# Mutating a helical minibinder against an Hpt domain

A leucine in a loop between helices is the most distinctive residue of this site, a hydrophobic side chain set among charged and polar neighbours. The target is an Hpt domain-containing protein from Bacillota, and the binder is a 69-residue miniprotein.

Target sequence: MDKMVLVDAGIDYDGGLKRCLNDTSLYERVLCKFPGDKSYSKIVEALESADAKAAFEAAHTLKGVSANLGLTDLYDSVFPLVEELRNASDTGGAAPLMPSVTSNYERVIKALEAAQ

Starting binder: QMSPERLRARERVLQFLAAQIRVARSLGVEVDAERLRRRAERIVRESSESELEELWTESDLARVQSSFD

Predicted structure:
């Protein structure tokens, strides 16, 4: 994969590779599978349904995947979303946070699809 | 005999590994967990303490562990 394309998309390639014990093949296979992760679409669906608990669970999953894969810009935008939704009674506080989450998510997806 | 610093590094590496295996499997990636564990133990044994601190910081672990909160 083209590392510079990934770094420009907010992927800390070296950090994610470290978490895979410097196994480049494993790290790149996991990166290639990230576009199949459903957490982002589940956030969107839960917010459309005003389901704060489902939105929290999906955001929490996306945060964990982002941390483990080194998707640093996405992680940084999802972190405050998780905290807003933690024990929330409604989803209204998520709306101002979502533009950054969506922008970072789409940038990662485009880079990973282009780097294949 | 392992120093306290190396024991802490070993704990961090094993926690990173557990998280990575879970994420990889959730994405449909086949993982030989025992092979990866043996690789992790080798890295902890063979790396200098400064290399271990640079590779697996407490800050990186906190980010990864936030999925448990």
């Amino acid at each position: 994969m083209d590392k510079m394309v990934l770094v420009d998309a907010g992927i800390d390639y070296d950090g994610g590779l470290k978490r895979c014990l410097n196994d480049t093949s494993l790290y790149e296979r996991v990166l290639c599978k990230f576009p199949g992760d459903k957490s982002y679409s589940k956030i969107v669906e839960a917010l459309e349904s005003a389901d704060a608990k489902a939105a929290f669970e999906a955001a929490h999953t996306l945060k964990g995947v982002s941390a483990n894969l080194g998707l640093t810009d996405l992680y940084d935008s999802v972190f405050p979303l998780v905290e807003e939704l933690r024990n929330a009674s409604d989803t209204g506080g998520a709306a101002p946070l979502m533009p950054s989450v969506t922008s970072n998510y789409e940038r990662v997806i485009k880079a990973l699809e282009a780097a294949q | 005999q392992m120093s306290p610093e190396r024991l802490r590094a070993r704990e961090r590496v094993l926690q990173f590994l557990a998280a990575q295996i879970r994420v990889a499997r959730s994405l449909g990636v086949e993982v030989d967990a025992e092979r990866l564990r043996r690789r992790a133990e080798r890295i902890v044994r063979e790396s200098s303490e400064s290399e271990l601190e640079e590779l697996w910081t407490e800050s990186d672990l906190a980010r990864v562990q936030s999925s448990f909160d």

Every structure and binding outcome here is computed, not measured.

At the start, binder helices 1 and 2 flank that leucine, the target's Leu21. Helix 1 continues past target Asn68 toward Lys33 and Asp37, helix 3 meets Lys18, and helix 4 reaches Tyr75. All mutations are in the binder, and each variant is compared with the parent, meaning the best design so far.

## Leu17Ala

Leu17, in helix 1, rests against target Leu21. Predicted binding after Leu17Ala improves greatly, and this variant becomes the parent.

Ala17 only grazes Leu21, but binder Gln20 gains contact with target Cys20 and another hydrogen bond to Asn68, while binder Val31 reaches Leu26. Some other contacts lapse. Perhaps the leucine crowds the site, and a methyl group lets the helix settle.

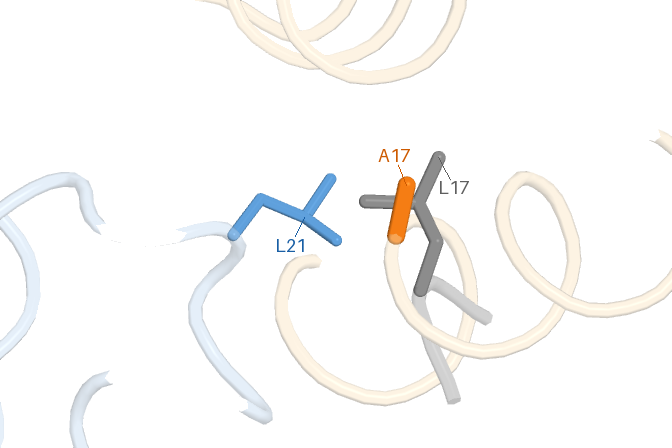
Leu17Ala beside target Leu21, with the old side chain gray, the new one orange and target residues blue. These views use one predicted model apiece and draw its polar contacts as dashes; some don't hold up in repeat predictions, and the text doesn't count them.

## Leu27Asn

Leu27, late in helix 1, lies against target Asp37. Under Leu27Asn, the modelled interface becomes much weaker, so the parent stays.

Asn27 touches Lys33 instead, and binder Gln20 and Trp56 lose hydrogen bonds to the target backbone. With target Val30 and Leu69 nearby, this spot probably suits a hydrocarbon better than an amide, which is costly to pull out of water.

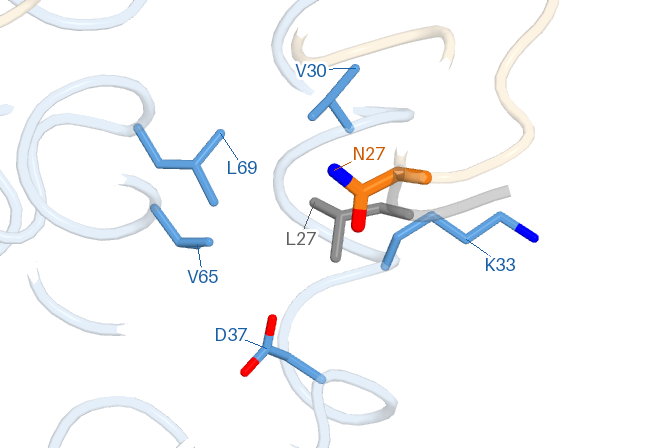
Leu27Asn with target Val30, Lys33, Asp37, Val65 and Leu69.

## Val13Phe + Leu55Asp + Trp56Tyr

Val13, in helix 1, just brushes target Leu21. Leu55 in helix 3 and Trp56 in the following loop both contact target Lys18 and make hydrogen bonds with it. Binding-wise, this variant is predicted to be badly impaired, and it is dropped.

Phe13 reaches Leu21, Asp55 forms a salt bridge with Lys18, and Tyr56 hydrogen-bonds to Asn22. However, both earlier hydrogen bonds to Lys18 disappear. The new polar contacts may be poor replacements, though no single mutation can be blamed.

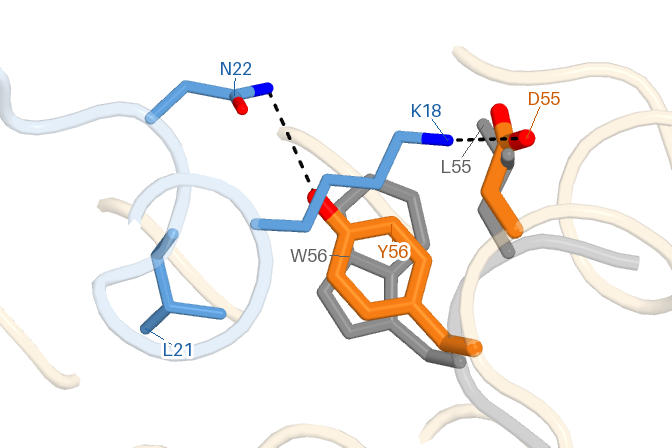
Trp56Tyr and Leu55Asp with target Lys18, Leu21 and Asn22.

## Leu55Ala

Leu55 leans on target Lys18 and hydrogen-bonds to it through the binder backbone. Predicted binding after Leu55Ala remains comparable, and the parent is kept.

Ala55 still touches Lys18, although the hydrogen bond is absent. Apparently neither that bond nor the leucine's bulk contributes much.

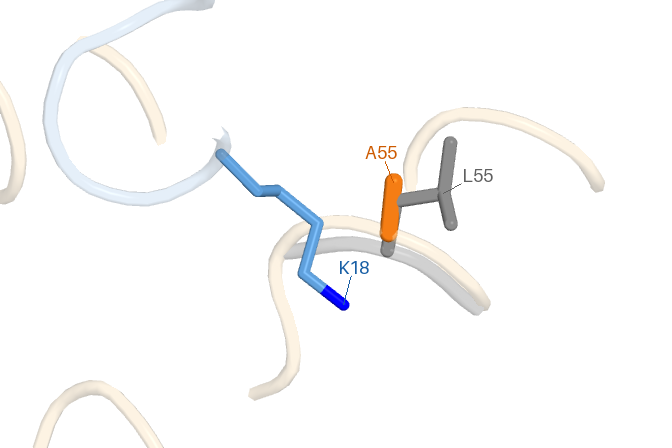
Leu55Ala next to target Lys18.

## Val13Leu + Leu55Ala + Ser67Ala

Val13 sits at the edge of target Leu21, Leu55 meets Lys18, and Ser67 in helix 4 lies over Gly64. Under these mutations, the computed interface becomes stronger, making this the new parent.

Leu13 now makes full contact with Leu21, as does binder Trp56. The two alanines keep their target partners. Since Leu55Ala changes little alone, the gain plausibly comes from leucine's longer reach, alanine's preference for helices at position 67, or both.

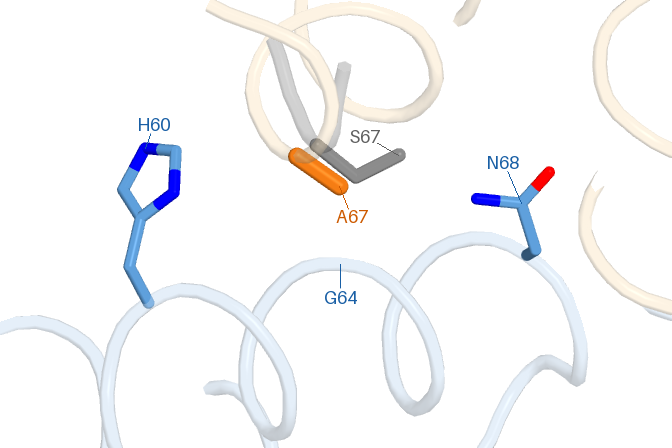
Ser67Ala with target His60, Gly64 and Asn68.

## Ile43Ala + Ala55Ser + Arg63Lys

Ile43 in helix 2 touches target Leu21, and Ala55 touches Lys18. Arg63 in helix 4 rests on target Tyr75, close to the like-charged Arg19. Binding-wise, this variant is essentially unchanged in the prediction, and it is not carried forward.

Ala43 loses Leu21, while Ser55 and Lys63 keep Lys18 and Tyr75. Binder Arg39 trades its packing against Leu21 for hydrogen bonds to the backbone of Leu21 and Asn22. Either Ile43 is dispensable or the other changes compensate.

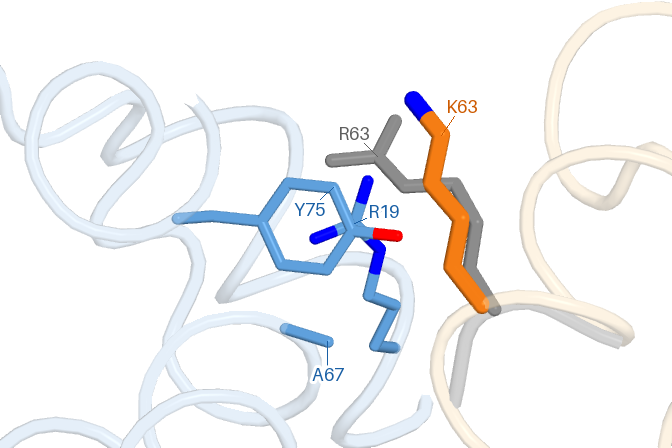
Arg63Lys with target Arg19, Ala67 and Tyr75.

## Ala19Leu + Gln20Ala + Ser50Asp

In helix 1, Ala19 skims target Asn68, while Gln20 contacts Arg19 and Cys20 and hydrogen-bonds to Asn68. Ser50, in helix 3, has no consistent partner. Predicted binding after these mutations improves, and all three pass into the parent.

Ala20 keeps only Cys20, Leu19 still skims Asn68, and Asp50 stays off the target. Binder Ala17 closes on Leu21, Val23 reaches Leu69, and Arg39 hydrogen-bonds to the Leu21 backbone, though Trp56 leaves Leu21. A smaller residue at position 20 may let helix 1 sit closer, but its effect is not isolated.

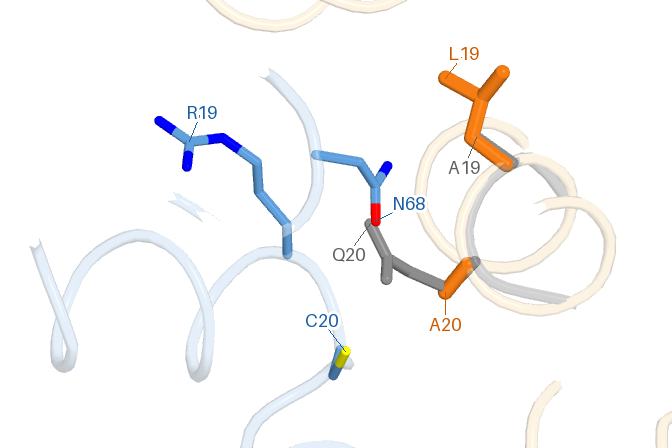
Gln20Ala and Ala19Leu with target Arg19, Cys20 and Asn68.

## Leu13Phe + Arg39Phe + Arg63His

Leu13 contacts target Leu21, and Arg63 contacts Tyr75. Arg39, in helix 2, lies along target Leu21 and Asp23 and hydrogen-bonds to the backbone of Leu21 and Asn22. Under these mutations, the modelled interface becomes far weaker, so the parent stands.

Phe39 touches Leu21 but cannot donate side-chain hydrogen bonds. Phe13 hardly reaches Leu21, binder Ala40 and Ile43 lose it, and His63 stays on Tyr75. The hold on the loop seems to loosen, with either phenylalanine a possible cause.

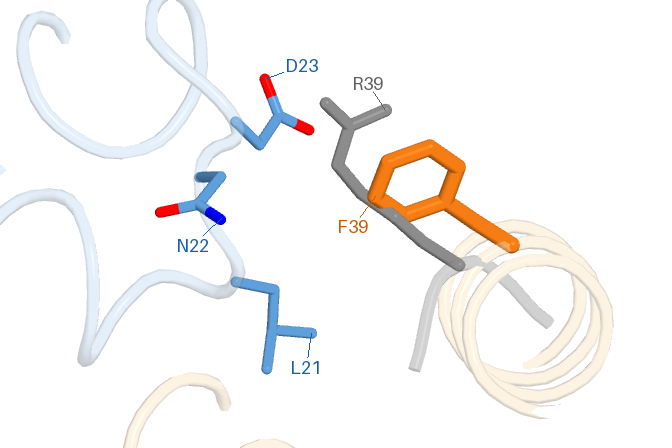
Arg39Phe with target Leu21, Asn22 and Asp23.

## Gln15Ala

Gln15, in helix 1, makes no lasting contact with the target. Binding-wise, the Gln15Ala variant is predicted to be about the same, and Gln15 is retained.

Ala15 has no partner either, as expected for a position outside the interface.

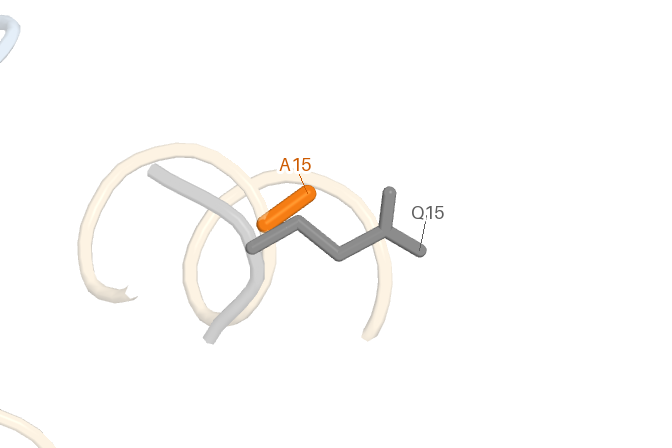
Gln15Ala, with no target residue near enough to draw.

## Leu7Gln

Leu7, early in helix 1, has no regular partner on the target. Predicted binding after Leu7Gln remains comparable, and the parent does not change.

Gln7 also stays clear, so polarity here seems to matter little to the interface.

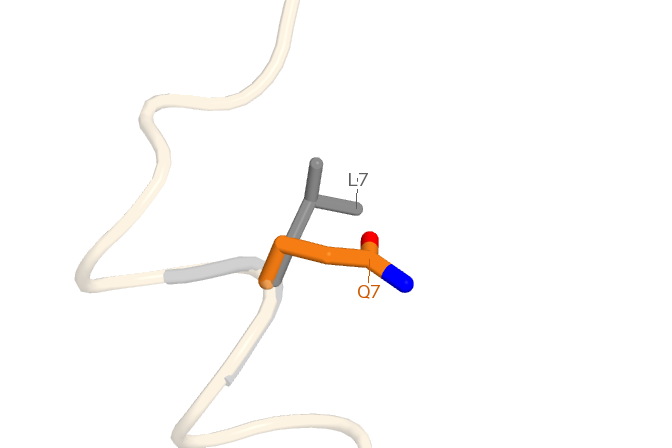
Leu7Gln, too far from the target for any of its residues to appear.

## Phe16Ile

Phe16, in helix 1, lies against target Arg19. Under Phe16Ile, the computed interface becomes weaker, and the mutation is discarded.

Ile16 touches both Arg19 and Leu21, and binder Asp60 gains a salt bridge with Lys18. But binder Ala17 and Ala40 lose Leu21, and Ala20 loses Cys20. A flat aromatic ring likely suits the arginine better, and branched isoleucine may disturb how the helix sits.

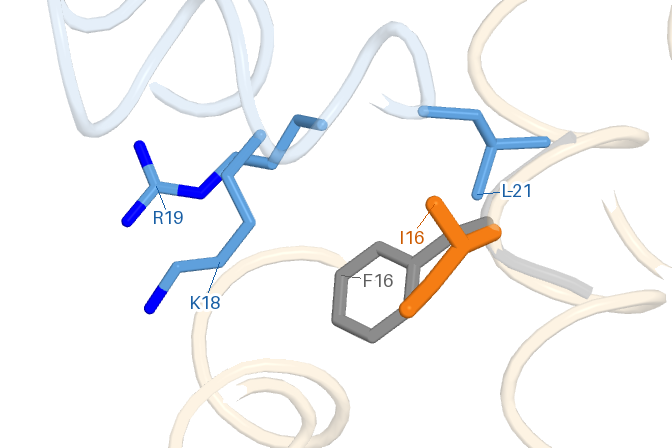
Phe16Ile with target Lys18, Arg19 and Leu21.

## Leu13His

Leu13 is part of the hydrophobic cover over target Leu21. Binding-wise, the Leu13His variant is severely impaired in the model, so Leu13 stays.

His13 still touches Leu21, but binder Ala17 no longer does, and Trp56 loses its hydrogen bond to the Lys18 backbone. A rigid, polar ring is probably a poor match for leucine. Both phenylalanine variants also fare badly, albeit with other mutations, which suggests that this position prefers an aliphatic side chain.

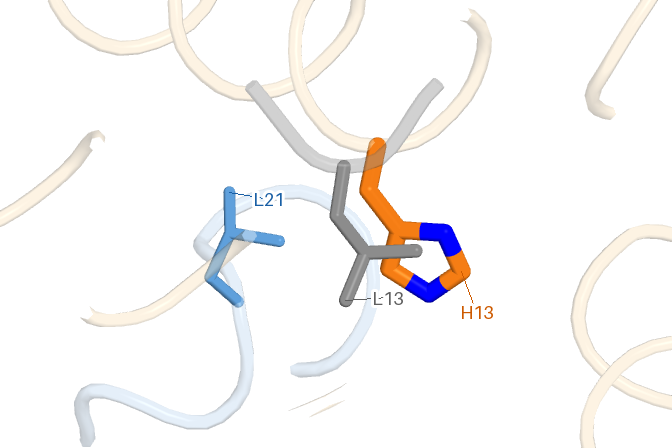
Leu13His beside target Leu21.

## Ala24Arg + Leu36Ser + Arg39Leu

Ala24, in helix 1, lightly touches target Leu26 and Val30. Leu36, in helix 2, bridges Leu21 and Leu26, and Arg39 hydrogen-bonds to the target loop. Predicted binding after these mutations deteriorates sharply, and none is kept.

The binder cannot be placed reliably, so there are no new contacts to interpret. Crowding from Arg24, lost hydrophobic surface at Ser36 and missing hydrogen bonds at Leu39 are all candidate causes.

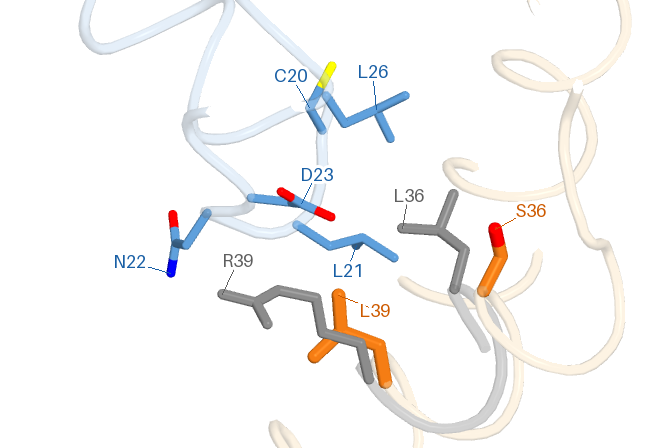
Arg39Leu and Leu36Ser with target Cys20, Leu21, Asn22, Asp23 and Leu26.

## Val23Gly + Ile43Met + Arg63Tyr

Val23, in helix 1, contacts target Asn68 and Leu69. Ile43 meets Leu21, and Arg63 meets Tyr75. Under these mutations, the modelled interface becomes weaker, leaving the parent in place.

Met43 adds Asn22 and Tyr63 adds Arg19 and Ala67, but Gly23 retains only a faint contact with Asn68. Binder Leu13, Ala17 and Arg39 stop packing against Leu21. Glycine removes a side chain and tends to destabilize helices, making it a reasonable but unproven suspect.

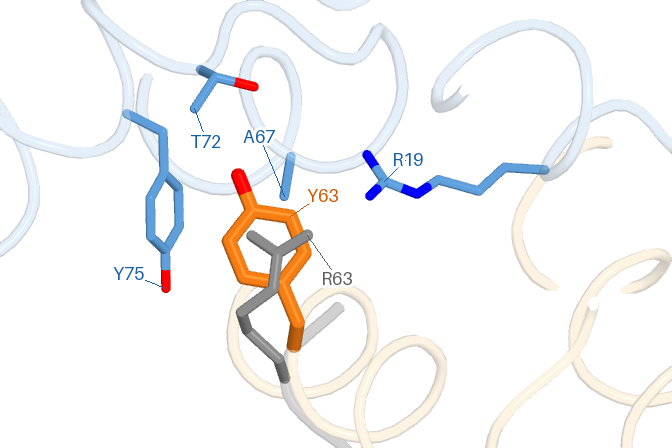
Arg63Tyr with target Arg19, Ala67, Thr72 and Tyr75.

## Trp56Gln

Trp56 lies along target Lys18 and hydrogen-bonds to its backbone. Binding-wise, the Trp56Gln variant is predicted to be heavily impaired, so tryptophan remains.

Gln56 touches Lys18 without that bond, and hydrogen bonds from binder Ala55 to Lys18 and Arg39 to Leu21 go too. The indole likely matters because it combines a broad surface with a rigidly positioned donor. The earlier Tyr56 variant loses the same bond.

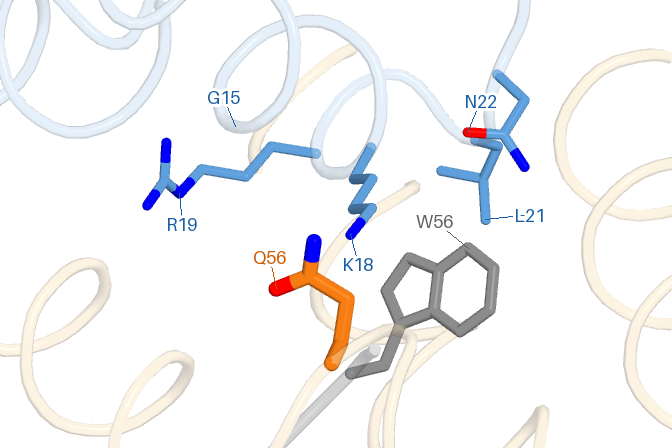
Trp56Gln with target Gly15, Lys18, Arg19, Leu21 and Asn22.

## Arg37Ala

Arg37, in helix 2, does not engage the target consistently. Predicted binding after Arg37Ala remains comparable, and the parent is unchanged.

Ala37 makes no contact either, so this charge appears unimportant for recognition.

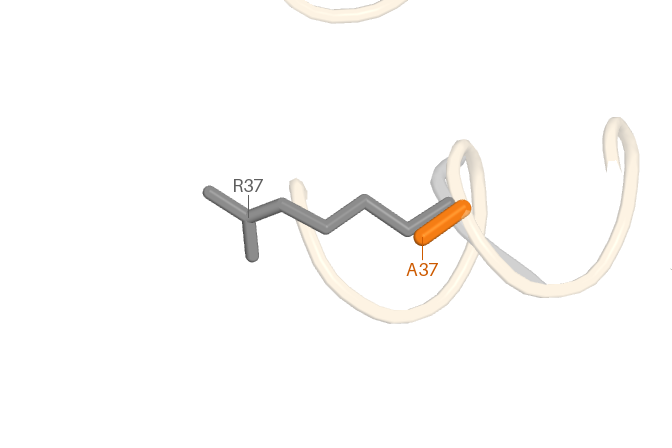
Arg37Ala, with no target residue within drawing range.

## Leu19Met + Leu27Val + Asp60Arg

Leu19 grazes target Asn68, Leu27 contacts Phe34 and Asp37, and Asp60 in helix 4 forms a salt bridge with Arg19. Under these mutations, the computed interface becomes much weaker, and the variant is set aside.

Met19 behaves much like leucine, Val27 shifts to Val30 and Lys33, and Arg60 finds no partner. Binder Trp56 also loses its hydrogen bond to Lys18. Reversing a charge beside a basic patch and shortening residue 27 could each contribute.

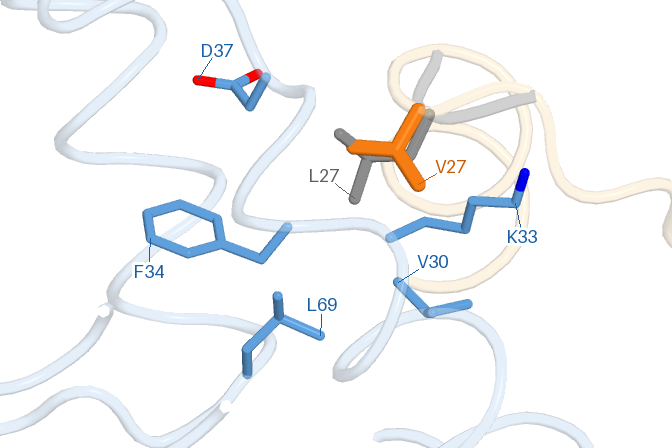
Leu27Val with target Val30, Lys33, Phe34, Asp37 and Leu69.

## The resulting design

The best design overall carries Val13Leu + Leu17Ala + Ala19Leu + Gln20Ala + Ser50Asp + Leu55Ala + Ser67Ala. It is predicted to bind far better than the starting binder, with a confidently modelled interface.

Final binder: QMSPERLRARERLLQFAALAIRVARSLGVEVDAERLRRRAERIVRESSEDELEEAWTESDLARVQSAFD

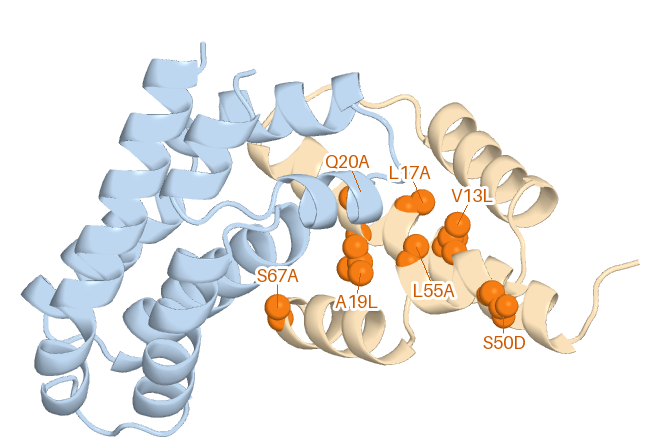
The final complex, with the target pale blue, the binder pale orange and side chains that differ from the start as orange spheres.

## What this target wants from a binder

The predictions favor a close, aliphatic fit around target Leu21, with leucine at binder position 13 and a small alanine at 17. Binder Leu36, Ala40 and Ile43 complete the cover, though Ile43 may be replaceable.

Single mutations also support an aromatic Phe16 against target Arg19, a hydrophobic Leu27 by Phe34 and Asp37, and Trp56 reaching the Lys18 backbone. On less direct evidence, the predictions favor a small residue at 20, Val23 against Leu69, Arg39 hydrogen-bonding to the target loop, and an acidic residue at 60 facing Arg19. Binder positions 7, 15 and 37 tolerate the changes tried, and 55 can be small.

The models argue against rings at 13, bulk at 17, polar replacements at 27 or 56, and giving up the ring at 16. They also caution against choosing a mutation just because it adds a contact, since several such variants lose contacts elsewhere and are predicted to bind less well.